Target, a domain of alanine racemase from an unclassified Deinococcus: APAHLRAHVPLTPVMTVQASVTHLHTVPAGETVSYGGLWRATRDTPVATVGIGYADGYPRNATGRAEVLVAGQRRPVLGRICMDQLMIDVTGLNVQPGDPVTLWTQRELTVTDVAAWGGTVEYEVLTGVGDRVERQMGETP
Starting binder, a 66-residue minibinder: PIITFRASLRMRELLRKKLKEVGIEMKIEKEEENVGFYRASSKENAFETSEKILKVLEEVEKELSQ

Here is the predicted structure of the unmutated complex.
Amino acid sequence: APAHLRAHVPLTPVMTVQASVTHLHTVPAGETVSYGGLWRATRDTPVATVGIGYADGYPRNATGRAEVLVAGQRRPVLGRICMDQLMIDVTGLNVQPGDPVTLWTQRELTVTDVAAWGGTVEYEVLTGVGDRVERQMGETP
Amino acid sequence: PIITFRASLRMRELLRKKLKEVGIEMKIEKEEENVGFYRASSKENAFETSEKILKVLEEVEKELSQ
């Protein structure tokens, strides 16, 4: 018999995947950050190298749209996702080697979550990446 | 890459068991009165490991919410 309401601690589990900033450098205007020249700086751009790549399972199909969370802000991944590293735009941020970078959680940075959980609508977005990546024009904020 | 998660202490032993069944070791980083903070490691890459962790977390929540 349910004589009394039992105390319950309903704590939803939270998972976070992070990697560390390994290097910082400024990419001069007109230069690229990765093999293949998929991204070219339009101005001198401070770039952080982060210790995660496709060998860790970071999806290559996120190239061109991927973002990370660093210093409390979403920042784009620049250029090709490499085997063991990727690069991010840290303009306006105070970032140092060793700083944490959040790659995905179950609540944010959904590109990886979409791929992981197989949502149909989110899958359509990923399969259309080529078209939507084309809209990465200089007028986008 | 580092995969961490937190969950109710009531879940700890069932989480450890189910995670081990799928090849994931669970290390205690910190425990407080009602919540544990854990670090996961596995031989699989971080993406595959995180997918399995999320599934196990859902299974454990379901089993313990009966």

Alanine racemase makes the D-alanine that bacteria build into their cell walls. Every structure and every verdict on binding below is computed; nothing here was measured.

The site centres on a target strand, V14 to A19, with the loop P10 to P13 leading into it. In the starting model, the binder's first strand pairs with this target strand through backbone hydrogen bonds from I2, T4 and R6 to the target's Q18, T16 and V14. The binder's second helix lies across the target's M15 and W104, with F47 reaching G57, P59 and A115. At one end, the binder's P1 and N45 meet the target's D56. The surface is thus largely hydrophobic, with a few polar edges. Each candidate below carries two mutations, made on the best design so far.

## Candidate 1: A7L + E61Y

A7 ends the binder's first strand and E61 sits late in its second helix. Both pack on the target's P13, and both mutations enlarge the side chain there. The candidate is predicted to bind far worse, so the starting design stays the best so far. The model settles on no reliable placement, so new contacts cannot be read. Crowding around P13 is a possible reason, but the pair does not show which mutation matters.

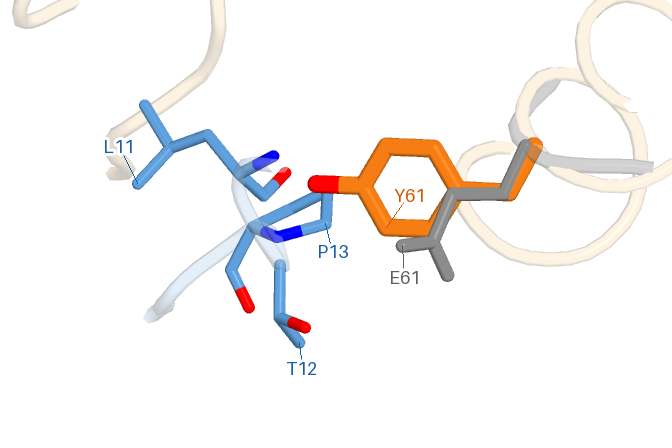
E61Y beside the target's L11, T12 and P13, laid onto the earlier pose, with the old side chain gray, the new one orange and target residues blue. The close-ups each come from a single predicted structure, whose polar contacts are dashed; a bond that most other predictions lack is treated as absent in the text.

## Candidate 2: P1G + T4S

P1 packs on the target's I52 and D56 from the binder's first position. T4, in the first strand, shares a backbone hydrogen bond with the target's T16. P1G removes a ring and T4S a methyl group. The modelled interface deteriorates sharply, and the starting design is kept. With no trustworthy pose, the contacts cannot explain the result; less hydrophobic surface at both positions may contribute.

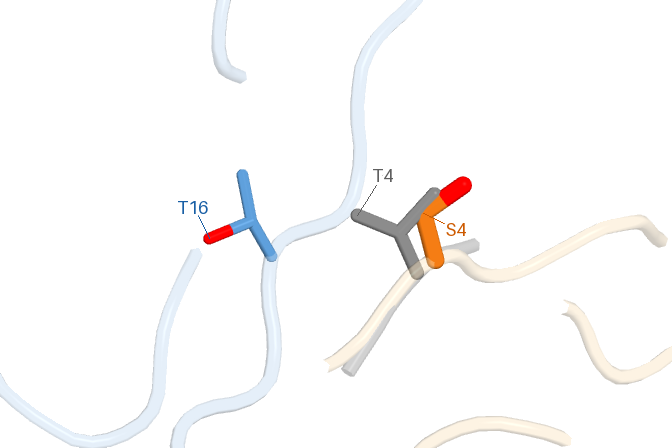
T4S beside the target's T16, laid onto the earlier pose.

## Candidate 3: I3Y + A46L

I3 packs on the target's M15 and V17 from the binder's first strand. A46 opens the second helix and has a backbone hydrogen bond with the target's D56. This pair is predicted to bind worse, and is not carried forward. Y3 keeps V17 but loses M15. L46 keeps the backbone bond and adds packing on G57, Y58, L103 and W104, yet the pose shifts, and P1 and N45 lose their contacts with D56, N45 also leaving G57. The larger side chains probably fit only by displacing neighbours.

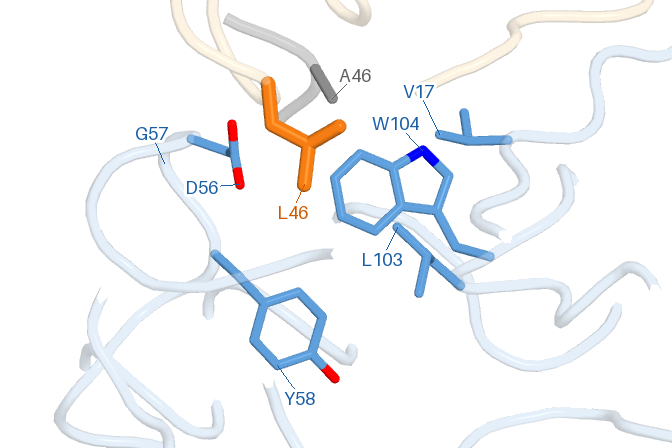
A46L among the target's V17, D56, G57, Y58, L103 and W104.

## Candidate 4: L54V + K55L

L54, midway along the binder's second helix, packs on the target's M15 and Q106. Its neighbour K55 has no steady target contact. The predicted binding is about the same, and the starting design remains the reference. V54 still packs on M15 but no longer on Q106, L55 finds no steady partner, and the pose shifts so that F47 gains the target's V111. The shorter V54 probably gives up some contact that F47 makes good.

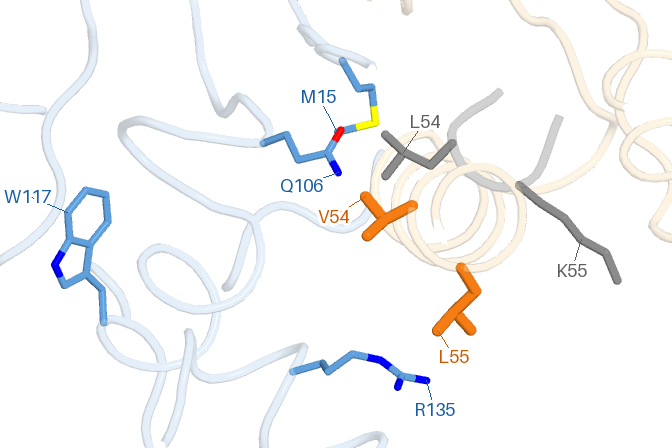
L54V and K55L with the target's M15, Q106, W117 and R135.

## Candidate 5: E31K + S50A

E31 lies in the binder's second strand, without a steady target contact. S50, in the second helix, packs on the target's M15 and W104. The modelled interface deteriorates, and neither mutation is kept. K31 still has no steady partner, while A50 makes only marginal contact with M15, V17 and W104. The pose moves: F47 gains Y58, but A7 and M11 both leave P13. Losing the polar hydroxyl of S50 may matter, though the shift and the paired mutation blur the cause.

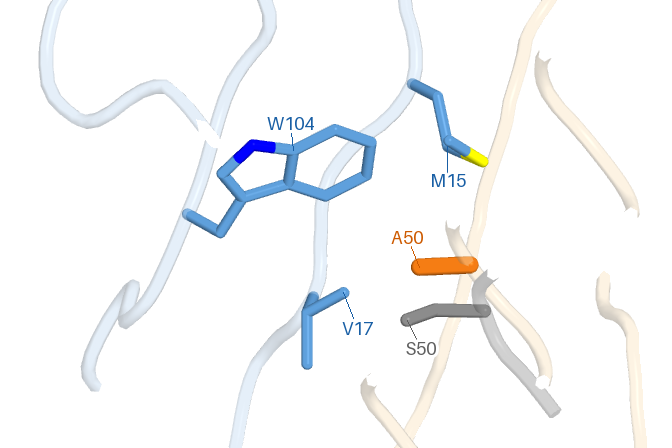
S50A beside the target's M15, V17 and W104.

## Candidate 6: I3V + F5N

These mutations fall on the binder's first strand, where I3 packs on the target's M15 and V17, and F5 on M15. I3V trims a hydrophobic side chain; F5N replaces an aromatic one with a polar one. The candidate is predicted to bind far worse, leaving the starting design in place. No dependable pose emerges from which to read contacts. A polar N5 facing hydrophobic M15 is a plausible reason, but I3V could also contribute.

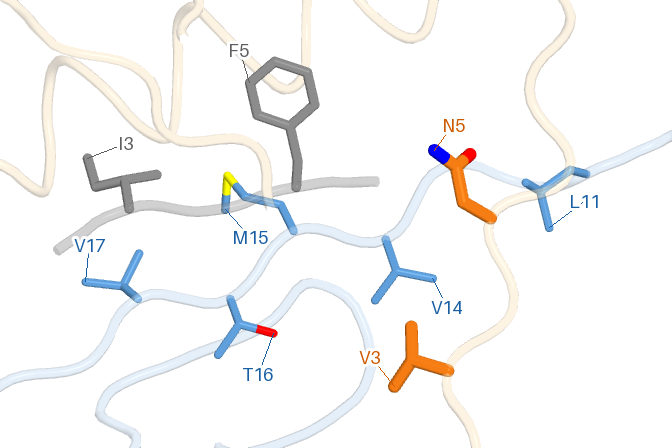
I3V and F5N along the target's L11, V14, M15, T16 and V17, laid onto the earlier pose.

## Candidate 7: N45L + E58Y

N45 sits in the loop before the binder's second helix, packed on the target's D56 and G57. E58, further along that helix, has no steady target contact. Predicted binding falls heavily, and the starting design stays the best so far. The model gives no firm position for either new residue. Hydrophobic L45 may suit the charged D56 less well than polar N45 does, but E58Y is not ruled out as the cause.

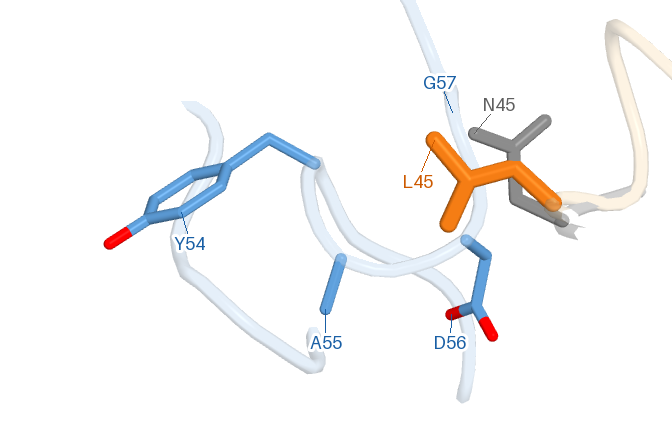
N45L beside the target's Y54, A55, D56 and G57, laid onto the earlier pose.

## Candidate 8: I2R + E51L

I2 has a backbone hydrogen bond with the target's Q18 in the paired strands. E51, in the binder's second helix, has no steady target contact. The modelled interface improves, and this candidate becomes the best design so far. R2 keeps the backbone bond, with no new side-chain contact in the model, while L51 packs on the target's V111. That hydrophobic match is the likelier visible reason, although the share due to I2R is unknown. One less favourable feature appears: the binder's R6 now lies close to the target's R107, which has the same charge.

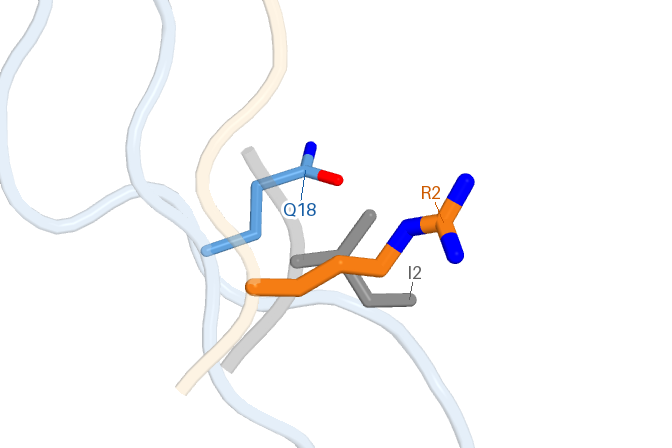
I2R beside the target's Q18.

## Candidate 9: F47E + L51E

In the improved design, F47 packs on the target's G57, W104, V111 and V114, besides its backbone hydrogen bond with D56. L51 packs on V111. Both mutations put a negative charge in the second helix. The result is a large predicted loss of binding, and F47 and L51 are retained. No confident arrangement is left to inspect. Acidic side chains are poorly suited to this hydrophobic patch, which probably accounts for the loss, though not for how it divides between the two.

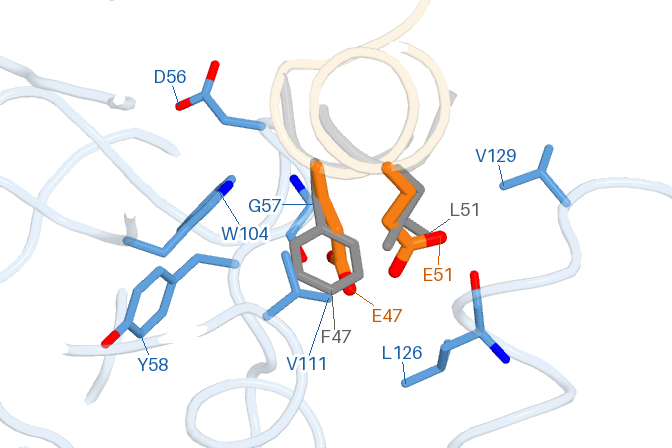
F47E and L51E near the target's D56, G57, Y58, W104, V111, L126 and V129, laid onto the earlier pose.

## Candidate 10: R6I + E48K

R6, in the binder's first strand, has a backbone hydrogen bond with the target's V14 and packs on it. Its side chain also bonds to the backbone of T12 and lies near R107. E48, in the second helix, has no steady target contact. Predicted binding is essentially unchanged, so the best design so far keeps R6 and E48. I6 retains only the backbone bond to V14, and K48 gains nothing steady. Relief from the like charge of R107 may offset the lost contacts.

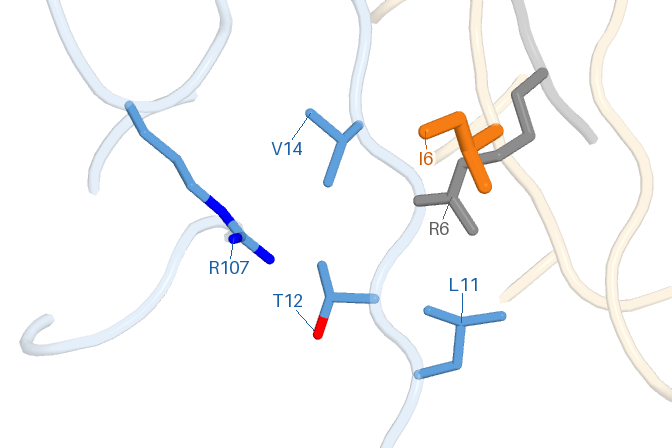
R6I beside the target's L11, T12, V14 and R107.

## Candidate 11: P1S + L57H

P1 packs on the target's I52 and D56. L57, in the binder's second helix, packs on P13. The candidate is predicted to bind worse and is set aside. S1 makes only slight contact with V17, Q18, A19, I52 and D56, while H57 packs on V14 instead of P13. The pose also shifts, with M11 leaving P13, V35 leaving L11 and I53 leaving M15. Replacing two hydrophobic side chains with more polar ones probably weakens the packing.

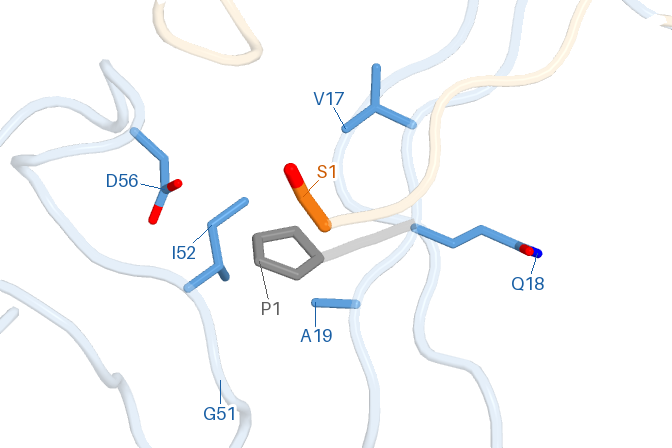
P1S beside the target's V17, Q18, A19, G51, I52 and D56.

## Candidate 12: R2A + T4V

Both residues lie in the binder's first strand, R2 with a backbone hydrogen bond to the target's Q18 and T4 with one to T16. R2A removes a long charged side chain, and T4V replaces a hydroxyl with a methyl group. The modelled interface deteriorates greatly; R2 and T4 stay. Yet both backbone bonds survive, V4 even packs on T16, and S8 gains L11. The only listed loss is L51's packing on V111, so the contacts do not explain so large a drop.

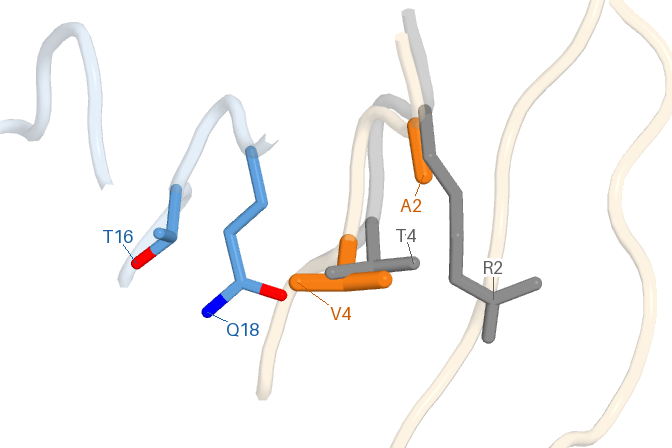
R2A and T4V beside the target's Q18 and T16.

## Candidate 13: L54Y + E58K

L54 now packs on the target's M15, Q106 and V111, while E58 one turn further along the helix has no steady contact. This pair is predicted to bind better and is carried forward as the best design so far. Y54 keeps all three contacts, adds T110 and T112, and its backbone hydrogen-bonds to Q106. K58 only grazes Q106. Elsewhere, T4's side chain bonds to the backbone of T16, F47 reaches P59 and L57 reaches M15. The larger aromatic side chain probably covers more of the surface, though E58K may help.

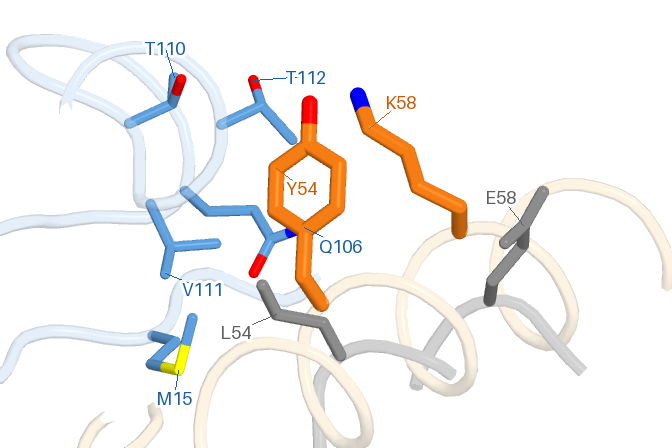
L54Y and E58K with the target's M15, Q106, T110, V111 and T112.

## Candidate 14: R2I + S50A

R2 has its backbone hydrogen bond with the target's Q18. S50 packs on M15, W104 and V111, and also hydrogen-bonds to W104. The candidate is predicted to bind worse, so both original residues remain. I2 keeps the backbone bond, but A50 loses V111 and the bond to W104. T4's side-chain bond to T16, N45's packing on G57 and F47's on V111 disappear too. Loss of the S50 hydroxyl is a reasonable explanation, but R2I may share in it.

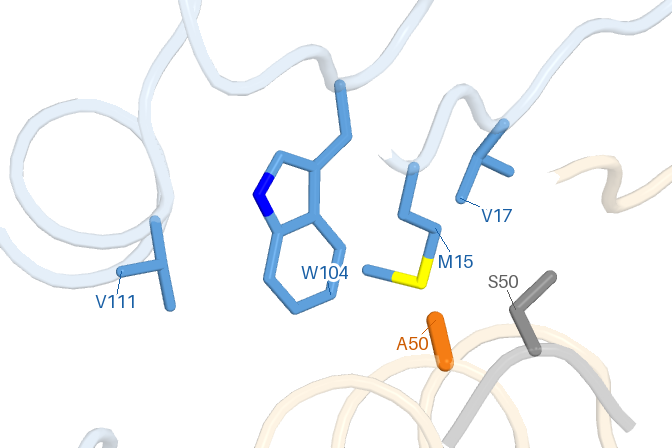
S50A beside the target's M15, V17, W104 and V111.

## Candidate 15: P1G + L57I

P1 packs on the target's I52 and D56, and L57 on P13, M15 and Q106. The modelled interface is much worse, and the best design so far is unchanged. G1 leaves only faint contact with Q18, I52 and D56. I57 holds P13 alone, and Y54 loses M15. The missing proline ring plausibly costs packing at the first position, while L57I coincides with further losses along the helix.

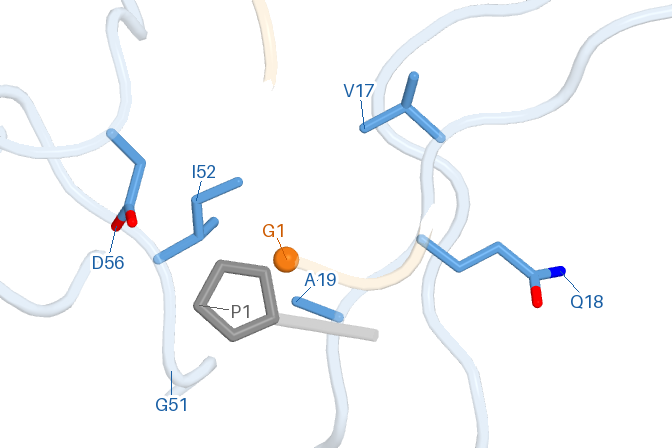
P1G beside the target's V17, Q18, A19, G51, I52 and D56.

## Candidate 16: F47K + Y54L

F47 has a backbone hydrogen bond with the target's D56 and packs on G57, P59, W104, V111, V114 and A115. Y54 covers M15, Q106, T110, V111 and T112, with a backbone bond to Q106. Predicted binding drops by a wide margin, and F47 and Y54 are kept. K47 retains the backbone bond but packs only on G57; L54 keeps just M15 and Q106. S8 gains L11 and A46 gains W104, against losses at T4, R6 and N45. A charged lysine suits the hydrophobic patch poorly, a likely factor alongside the smaller L54.

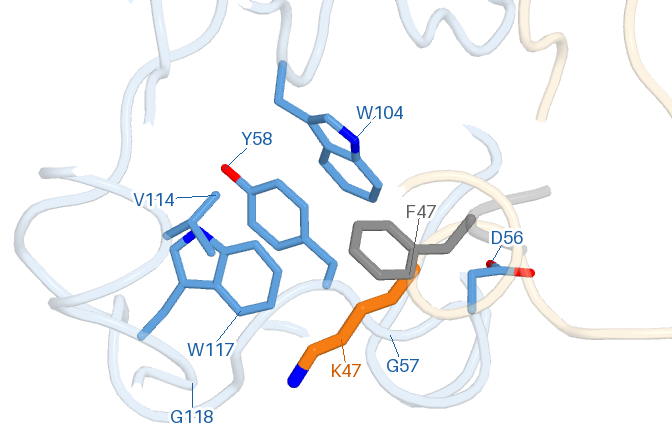
F47K beside the target's D56, G57, Y58, W104, V114, W117 and G118.

## Candidate 17: F5V + A46V

F5 packs on the target's M15 from the first strand, and A46 holds its backbone hydrogen bond with D56 at the start of the second helix. The modelled interface improves, and both mutations enter the best design so far. V5 touches V14 and M15 only lightly. V46 keeps the backbone bond and packs on W104. The binder's L15 and V60 gain P13, and L57 gains V14, while T4's side-chain bond to T16 and R6's packing on V14 are lost. Added hydrophobic contact with W104 probably helps, but the contribution of F5V cannot be separated.

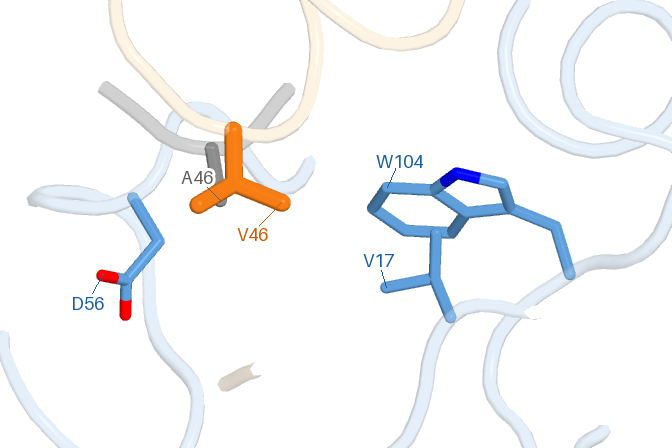
A46V beside the target's V17, D56 and W104.

## Candidate 18: E63D + Q66G

Both mutations lie at the binder's far end. E63 has no steady target contact, and Q66 only brushes the target's A1. The candidate is predicted to bind about as well as its parent, so E63 and Q66 remain. D63 and G66 have no steady contacts. That fits positions at the margin of the interface.

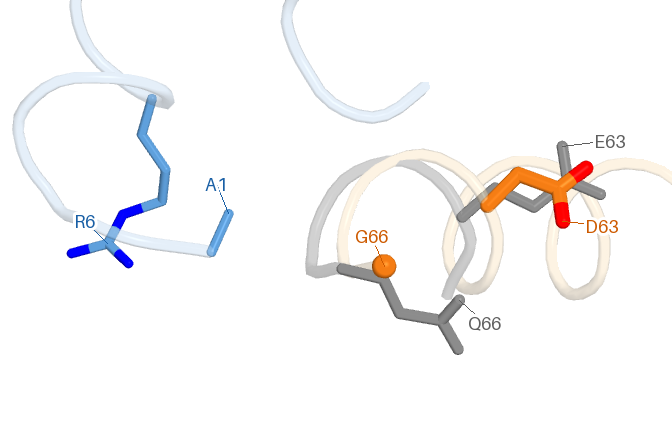
E63D and Q66G near the target's A1 and R6.

## Candidate 19: V5I + R10N

V5 lightly touches the target's V14 and M15, and R10, in the binder's first helix, packs on P10. Predicted binding again holds level, and V5 and R10 are kept. I5 adds only a light touch on P13, while N10 loses its steady contact. The R10 contact therefore seems to matter little, unless I5 compensates.

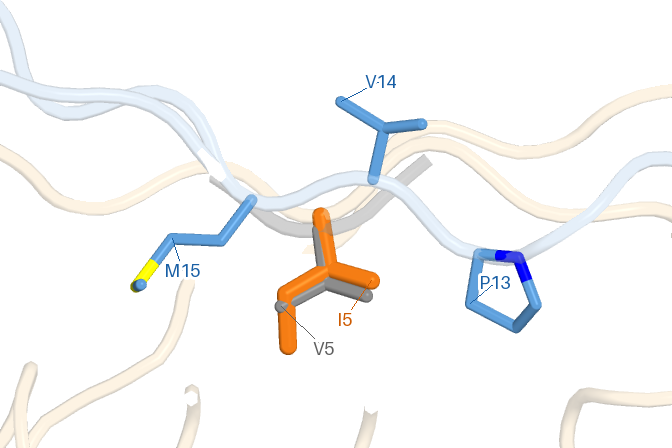
V5I beside the target's P13, V14 and M15.

## Best design overall

The best design overall carries I2R, F5V, A46V, E51L, L54Y and E58K, and is predicted to bind far better than the starting design.

Final binder: PRITVRASLRMRELLRKKLKEVGIEMKIEKEEENVGFYRASSKENVFETSLKIYKVLKEVEKELSQ

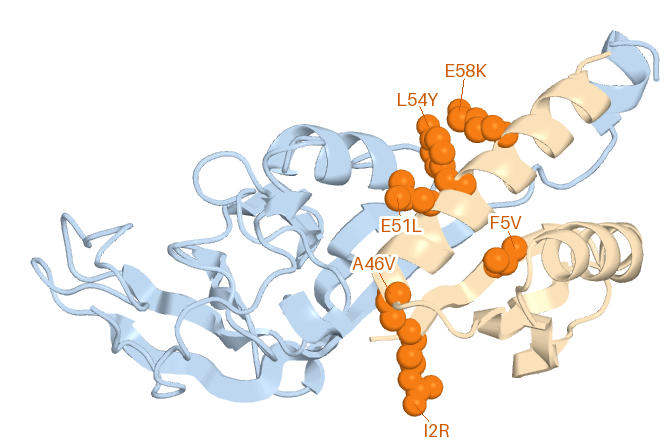
The whole final complex, with the target pale blue, the binder pale orange and the side chains changed from the start shown as orange spheres.

## What this target wants from a binder

The predictions favor a binder strand paired with the target's V14 to Q18 and a helix covering M15, W104 and V111. Because mutations always came in pairs, these lessons describe tendencies, not isolated effects.

On the helix, position 47 favors a large aromatic side chain: both charged replacements accompany large predicted losses. Position 51 favors a hydrophobic residue against V111, and position 54 a tyrosine spanning M15 to T112. Position 46 has room for valine, whereas leucine came with a shifted pose. Serine is favored at position 50, since alanine appears in two weaker candidates. Leucine at position 57 also looks worth keeping.

On the strand, isoleucine at position 3 and threonine at position 4 are the safer choices. Position 5 accepts small hydrophobic residues, while asparagine came with a large loss. Arginine at position 2 is favored, though its contacts do not show why. Proline at position 1 and asparagine at position 45 suit the edge near D56.

The main things to avoid are charge on the hydrophobic patch, bulk that displaces the pose, and trimming of the proline at the first position. Positions 10, 63 and 66 appear more forgiving.